The binder covers a patch of β-strands on a DUF493 domain-containing protein from Bacteroidota, together with neighbouring loops, parts of its helices and its C-terminal tail. It is a 63-residue helical minibinder that meets this surface mainly through its second and fourth helices. All structures and outcomes here come from computational prediction, and real binding may differ.

Target: MKQDFEGLRKKLYKISFPDLYLFKFIVKSDVKKIAQIEALFNSDNAQIRLTESSKGTFVSISVKEIMLSSDEIINIYIQSSKIEGVIAL

Starting binder: SLEKELKEAIKKGKSLEELLFFILEVAIEQSGGKDFDKIVKKYMKILKKAGYNLEAIEAAFLQ

Computed backbone of the complex, before any changes:
Amino acid sequence: MKQDFEGLRKKLYKISFPDLYLFKFIVKSDVKKIAQIEALFNSDNAQIRLTESSKGTFVSISVKEIMLSSDEIINIYIQSSKIEGVIAL
Amino acid sequence: SLEKELKEAIKKGKSLEELLFFILEVAIEQSGGKDFDKIVKKYMKILKKAGYNLEAIEAAFLQ
Repeated sequence: MKQDFEGLRKKLYKISFPDLYLFKFIVKSDVKKIAQIEALFNSDNAQIRLTESSKGTFVSISVKEIMLSSDEIINIYIQSSKIEGVIAL
Repeated sequence: SLEKELKEAIKKGKSLEELLFFILEVAIEQSGGKDFDKIVKKYMKILKKAGYNLEAIEAAFLQ
């Protein structure tokens, strides 16, 4: 199934930038996977929060960062899609 | 049933994150590692029918 970000892009056209955008990802609890997601963001400006699933098998990564354009947001989703086993909310 | 539990969680107003954690934990437990993606896809369809927006998830996860 091909990735299609046009629906997301349409929703982003309604946003006035800069915008404090909330990203959420779920990955298997793996330090390497978590680090790969965190590396997509500017550590100085990103607010990152980790939450574990009930059995600790999965972790949710919540990132709040000020985004300057819809293209910046789309690029984050594109980059995260290259990381195996990452679910973007 | 697991579908019934998922629908009850939706009724209680659980967040998409909480619902996905439930689905993923169930899927890993049920799959034994073989049908994980199939099980996740099945339950994700229930969320979509319940009105959750899964566009980004479908693009990144369900190929």

Each mutant is made from the current lead, initially the starting binder, and compared with it.

## Mutant 1

What does A to L at position 56, in the fourth helix, do?

Result: The mutant is predicted to bind more tightly and becomes the lead. Alanine touches only the target's Y77, whereas leucine also reaches F5, A88 and L89, probably filling a hydrophobic space between them. The binder's L16 also picks up target L89.

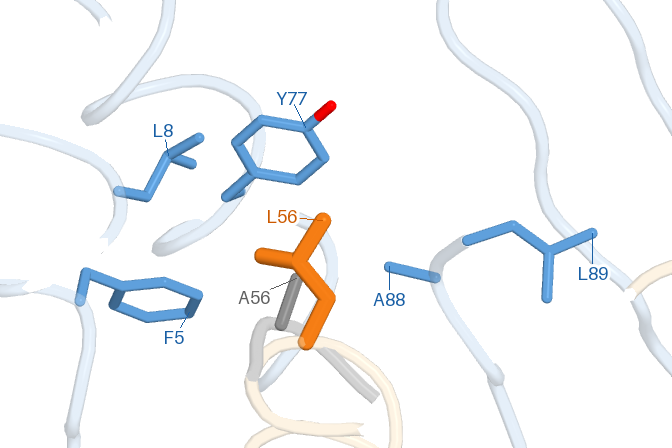
A to L at position 56 near target F5, Y77, A88 and L89, with the old side chain gray, the new one orange and target residues blue. Throughout, dashed lines are the polar contacts of just the one model drawn; the text follows the consensus of the predictions, so the two can differ.

## Mutant 2

How does the lead take L to F at position 20, E to L at 25 and A to R at 59?

Result: It underperforms badly in silico, and no reliable complex emerges. In the lead, L20 lies against target I26 and L89, E25 hydrogen-bonds to the loop around target S53, and A59 touches target F5. Leucine cannot make those bonds, but the added bulk at 20 or 59 could also be responsible.

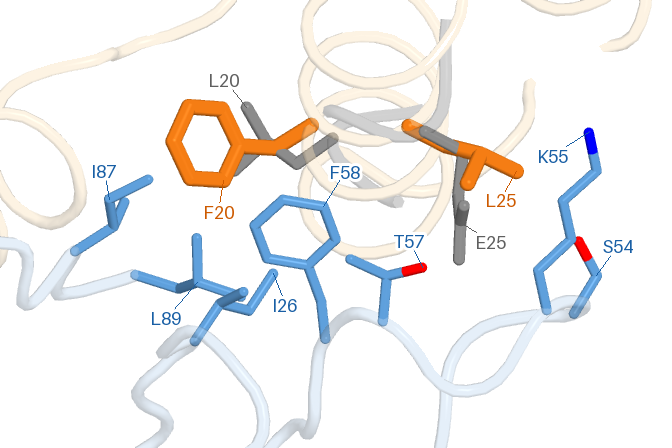
The replacements at 20 and 25, overlaid on the lead's pose near target I26, K55, F58 and L89.

## Mutant 3

What follows from I to T at position 57, in the fourth helix?

Result: Predicted binding is tighter, and this is the new lead. Isoleucine rests on target I87 and L89. Threonine gives up L89, keeps I87 and hydrogen-bonds to the backbone of A88 through both its side chain and its main chain. A small hydroxyl-bearing residue seems to suit the tail's exposed backbone.

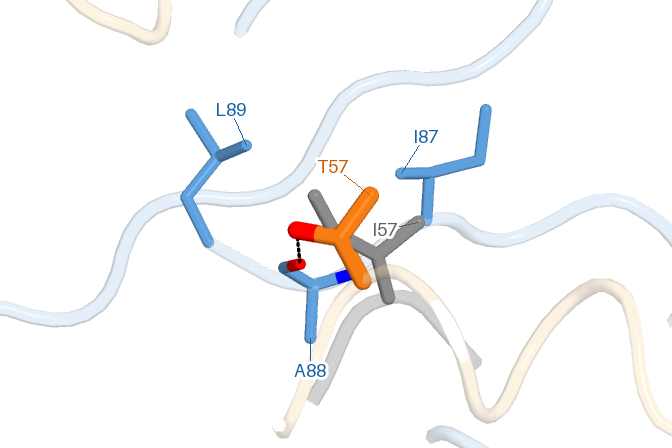
I to T at position 57, beside target I87, A88 and L89.

## Mutant 4

What about I to A at position 28 with A to S at 60?

Result: The pair performs about level with the lead in silico and is not kept. Alanine at 28 still touches target F58. Serine at 60 keeps target I87 and adds a hydrogen bond to the A88 backbone. Either both replacements matter little or their effects cancel.

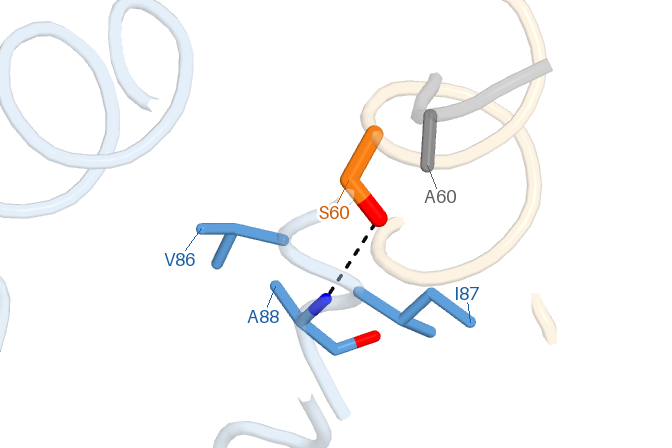
A to S at position 60, beside target V86, I87 and A88.

## Mutant 5

How do F to H at position 21, I to W at 28 and T to L at 57 fare together?

Result: The mutant is predicted to bind far more weakly. F21 spreads across the target's strands; the more polar histidine bonds to target S60 but loses E52, F58 and V59. Tryptophan reaches beyond target F58 to K28 and T57, while leucine at 57 forfeits the hydrogen bonds to target A88. Any of these could contribute.

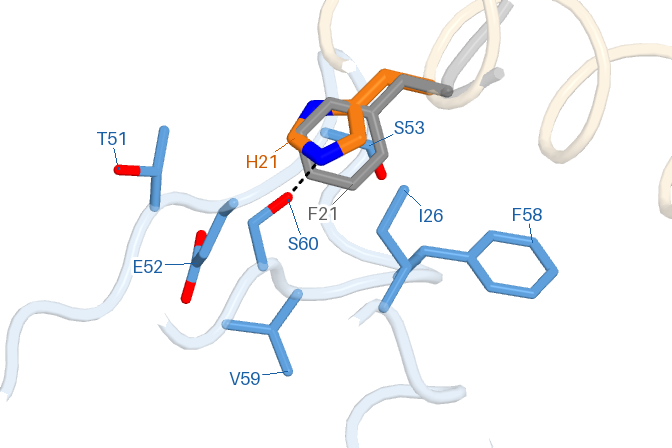
F to H at position 21, over target I26, T51, S53, F58 and S60.

## Mutant 6

What happens with F to L at position 21, L to Y at 56 and L to F at 62?

Result: This mutant falls far below the lead in silico. L21 covers less of the strands, and F62, in the binder's terminal loop, loses target Q3. Tyrosine at 56 trades the leucine's target partners F5, Y77, A88 and L89 for L8, and the binder's T57 loses its main-chain bond to A88. The ring may be too large for that space.

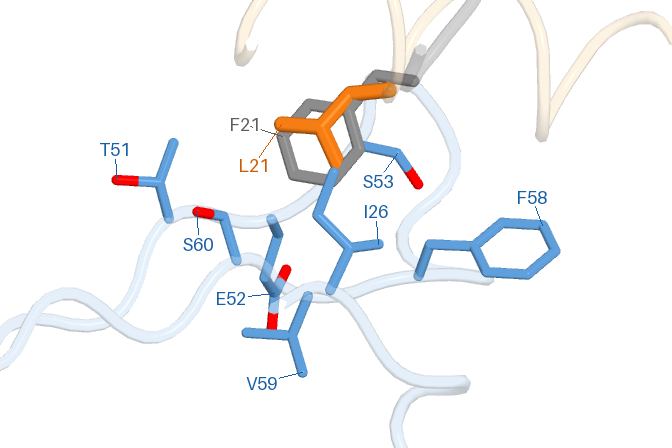
F to L at position 21, over target I26, S53, F58 and S60.

## Mutant 7

How does L to M at position 20 combine with A to S at 60?

Result: The combination outperforms the lead in silico, and both replacements carry forward. Methionine keeps target L89 but releases I26. Serine again bonds to the backbone of target A88, plausibly securing the tail alongside the binder's T57. Neither is tested alone, so the credit cannot be divided.

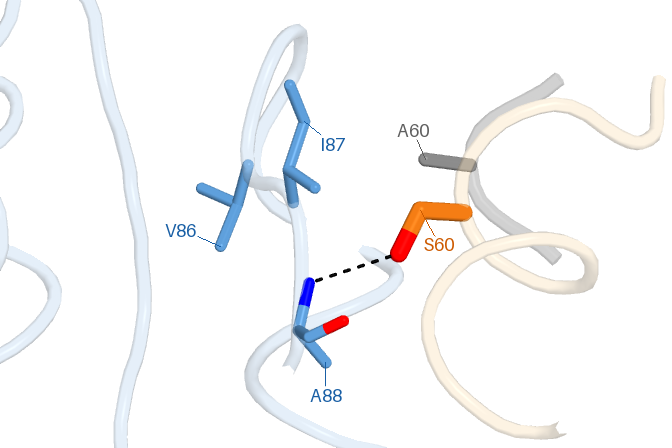
A to S at position 60, next to target I87 and A88.

## Mutant 8

What comes of F to L at position 21, T to A at 57 and L to N at 62?

Result: Predicted binding is essentially unchanged, so the lead stays. Leucine retains target I26, S53, F58 and S60, and position 62 loses only a glancing contact with target M1. Alanine drops the side-chain bond to target A88 but keeps the main-chain one. The binder's S60, now also nestled against A88, may compensate.

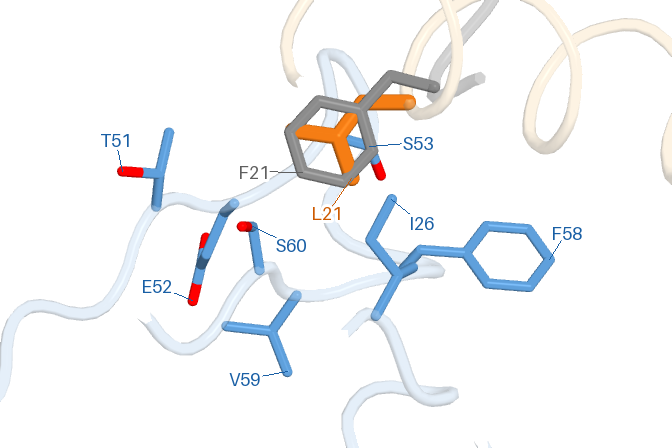
F to L at position 21, facing target I26, S53, F58 and S60.

## Mutant 9

What does F to L at position 21, in the second helix, do alone?

Result: It matches the lead in silico and is not adopted. Leucine loses target T51, E52 and V59 while holding I26, S53, F58 and S60, which suggests that these are the more useful contacts. It also points to the other replacements as the likelier trouble in mutant 6.

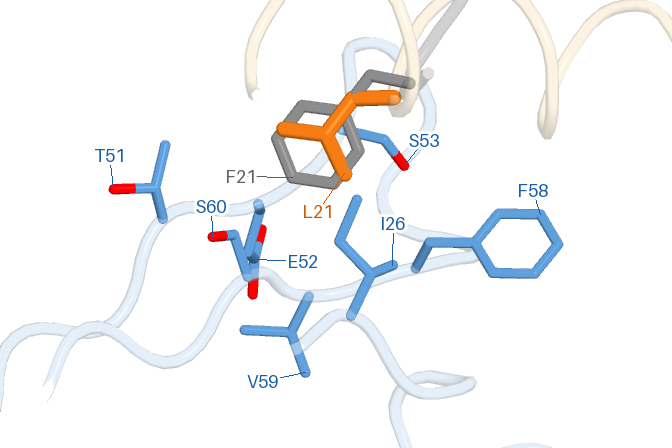
F to L at position 21, with target I26, T51, E52, F58 and V59.

## Mutant 10

Does L to D at position 62 matter?

Result: Predicted binding hardly moves, and the lead stands. Leucine only grazes target M1, and aspartate finds no lasting partner. This loop position appears peripheral enough to accept a charge.

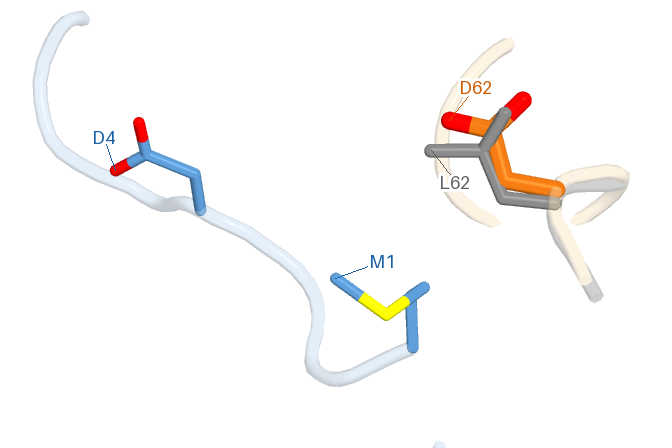
L to D at position 62, near target M1 and D4.

## Mutant 11

What is the effect of E to Q at position 17, A to V at 59 and F to Q at 61?

Result: The mutant is predicted to bind more weakly. Neutral Q17 still bonds to target S60 but loses the salt bridge to target K24. V59 has no stable contact, and Q61 exchanges packing against target I87 for a main-chain bond to G85. Losing the charge pair or the hydrophobic cover could each explain the decline.

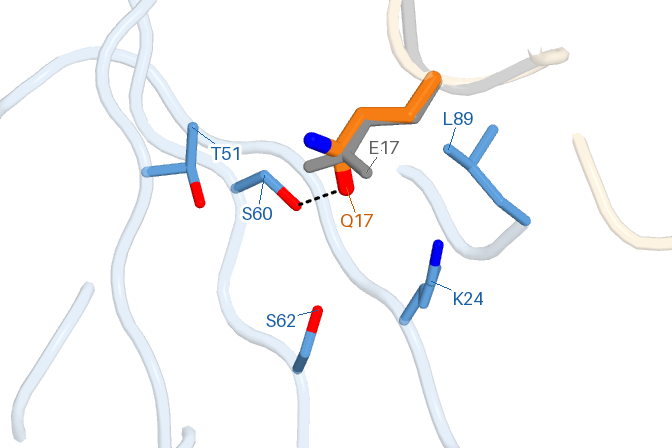
E to Q at position 17, near target K24, S60 and L89.

## Mutant 12

What does L to K at position 24, in the second helix, do?

Result: Predicted binding is far weaker, with no dependable placement on the target. Leucine sits among target I26, F58 and I87, where the strands meet the tail. Lysine would put a charge into this hydrophobic cluster, probably at a high cost in lost contact with water.

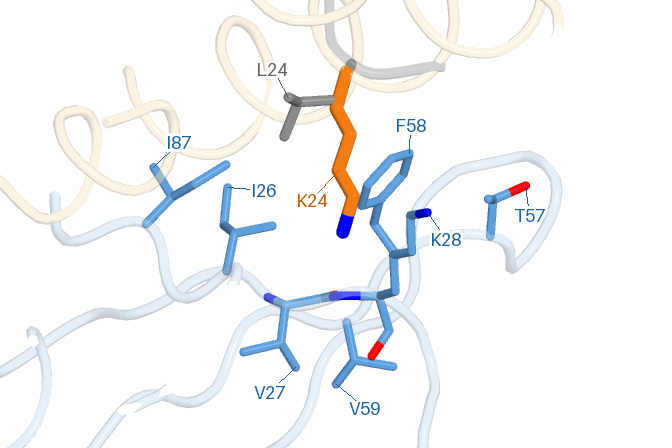
L to K at position 24, overlaid on the lead's pose near target I26, F58 and I87.

## Mutant 13

How about F to N at position 21 with L to M at 24?

Result: The pair underperforms severely in silico, and the binder cannot be placed with confidence. Both original residues cover target I26 and F58. Small, polar asparagine seems the likelier problem, since methionine stays hydrophobic, but the two are not separated.

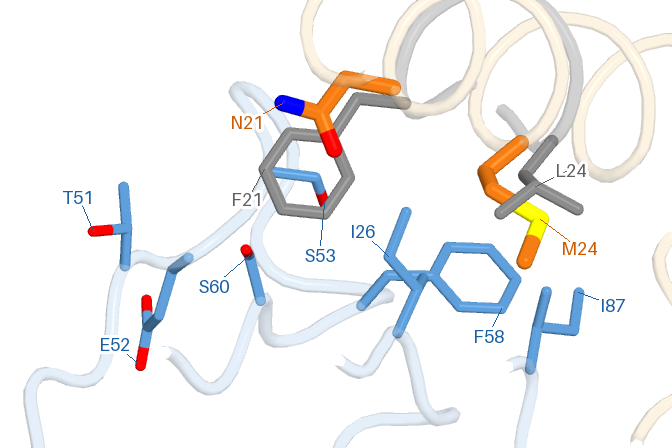
The replacements at 21 and 24, near target I26, F58 and I87.

## Mutant 14

What happens with L to R at position 56 and F to I at 61?

Result: Weaker binding is predicted. Arginine keeps target Y77 and L89, adds L8 and bonds to the L89 backbone, but loses A88. Isoleucine at 61 still meets target I87. A charge in the hydrophobic space at 56, or less cover at 61, may outweigh the new bond.

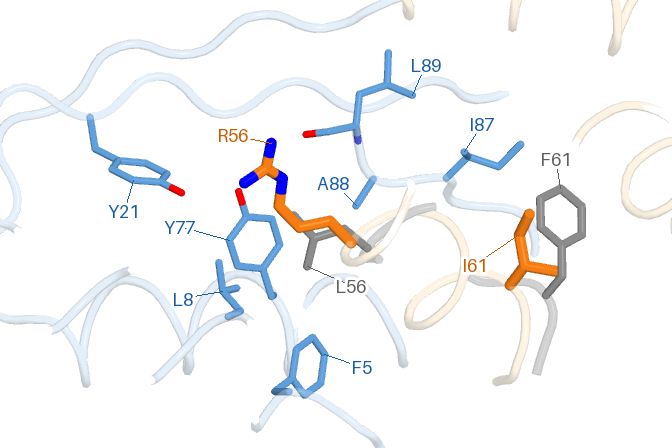
The replacements at 56 and 61, among target L8, Y77, I87, A88 and L89.

## Mutant 15

What do E to Y at position 55 and F to Y at 61 do?

Result: The mutant underperforms the lead in silico. Tyrosine at 55 lies against target G7 and L8 but cannot reproduce the glutamate's salt bridge to K11. Y61 meets target I87 as phenylalanine does. The lost charge pair is a plausible cause, though the added hydroxyl at 61 is not ruled out.

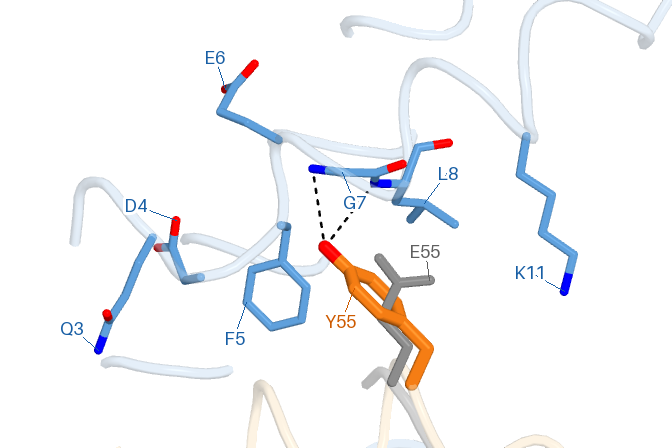
E to Y at position 55, near target G7, L8 and K11.

## Mutant 16

How do E to R at position 25 and E to I at 29, both in the second helix, fare?

Result: The mutant is predicted to bind much more weakly and yields no trustworthy complex. In the lead, E25 hydrogen-bonds to target S53, T57 and the K55 backbone, while E29 pairs with the K55 charge. The replacements remove both acids and bring a positive charge near that lysine, probably repelling the loop.

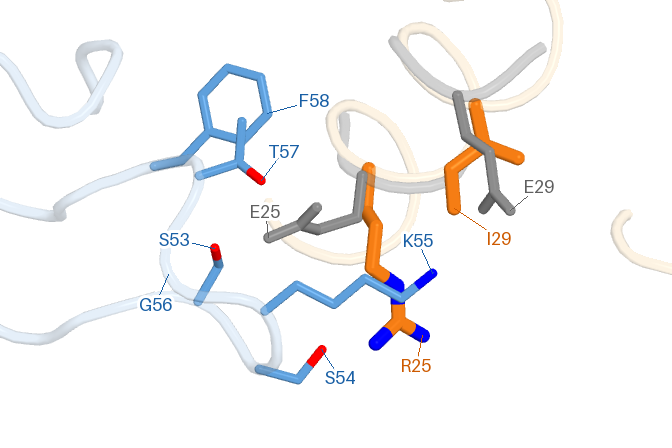
The replacements at 25 and 29, overlaid on the lead's pose near target S53, K55 and T57.

## Mutant 17

What follows from E to Y at position 17, E to D at 25 and F to Y at 61?

Result: In silico, the mutant trails the lead by a wide margin. Y17 loses the salt bridge to target K24 and the hydrogen bond to target S60. The shorter D25 holds only target S53, while Y61 stays on I87. Polar links weaken at separate sites, so no one replacement can be blamed.

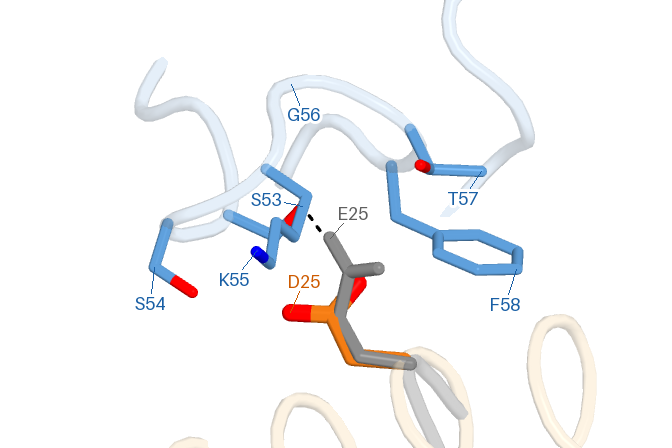
E to D at position 25, beside target S53, S54, K55 and T57.

## Mutant 18

What comes of F to L at position 21, E to D at 25 and A to M at 59?

Result: The mutant is predicted to bind more tightly and takes the lead. L21 keeps the central strand contacts. D25 releases target T57 and F58 but here bonds to S53 and the backbones of S54 and K55, so aspartate can fit this loop. Where alanine only brushes target M1, M59 reaches F5 and makes a main-chain bond to Q3. Since L21 alone makes no difference, the gain probably involves D25, M59 or the combination.

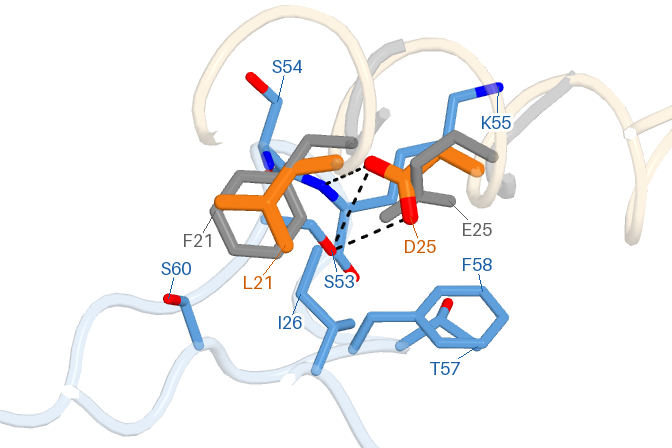
The replacements at 21 and 25, near target I26, S53, S54, K55 and F58.

## What the target asks of a binder

Mutant 18 is the best design overall and far outperforms the starting binder in silico. It carries M20, L21, D25, L56, T57, M59 and S60.

Final binder: SLEKELKEAIKKGKSLEELMLFILDVAIEQSGGKDFDKIVKKYMKILKKAGYNLELTEMSFLQ

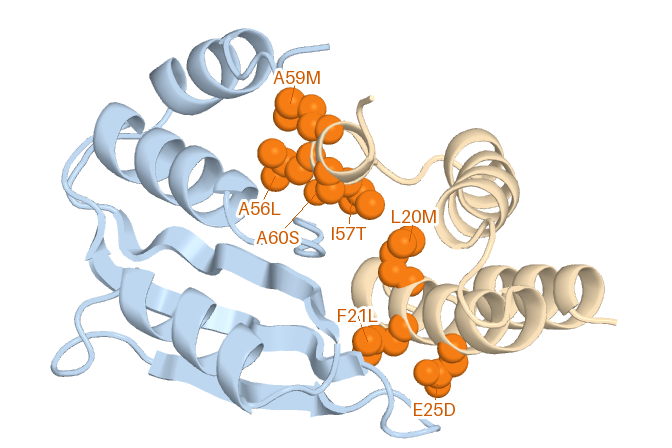
The final complex, with the target pale blue, the binder pale orange and side chains that differ from the start as orange spheres.

The predictions favor a hydrophobic centre: leucine or phenylalanine at binder position 21 and leucine at 24, covering target I26, F58 and I87. Leucine at 56 suits the space by target Y77, A88 and L89. The best design extends this cover with methionines at 20 and 59 and phenylalanine at 61, though their separate contributions are unknown.

Along the target's tail, the predictions favor small hydroxyl-bearing residues at 57 and 60 that bond to the A88 backbone, although alanine at 57 is tolerated in a mutant with serine at 60. Around the rim they favor acids, with binder positions 17, 29 and 55 facing target K24, K55 and K11, and position 25 bonding to the S53 loop. Position 62 appears to matter little.

The clearest thing to avoid is a positive charge at 24. On the less direct evidence of combined replacements, the predictions also disfavor polar residues at 21, tyrosine or arginine at 56, and removal of the rim's acids.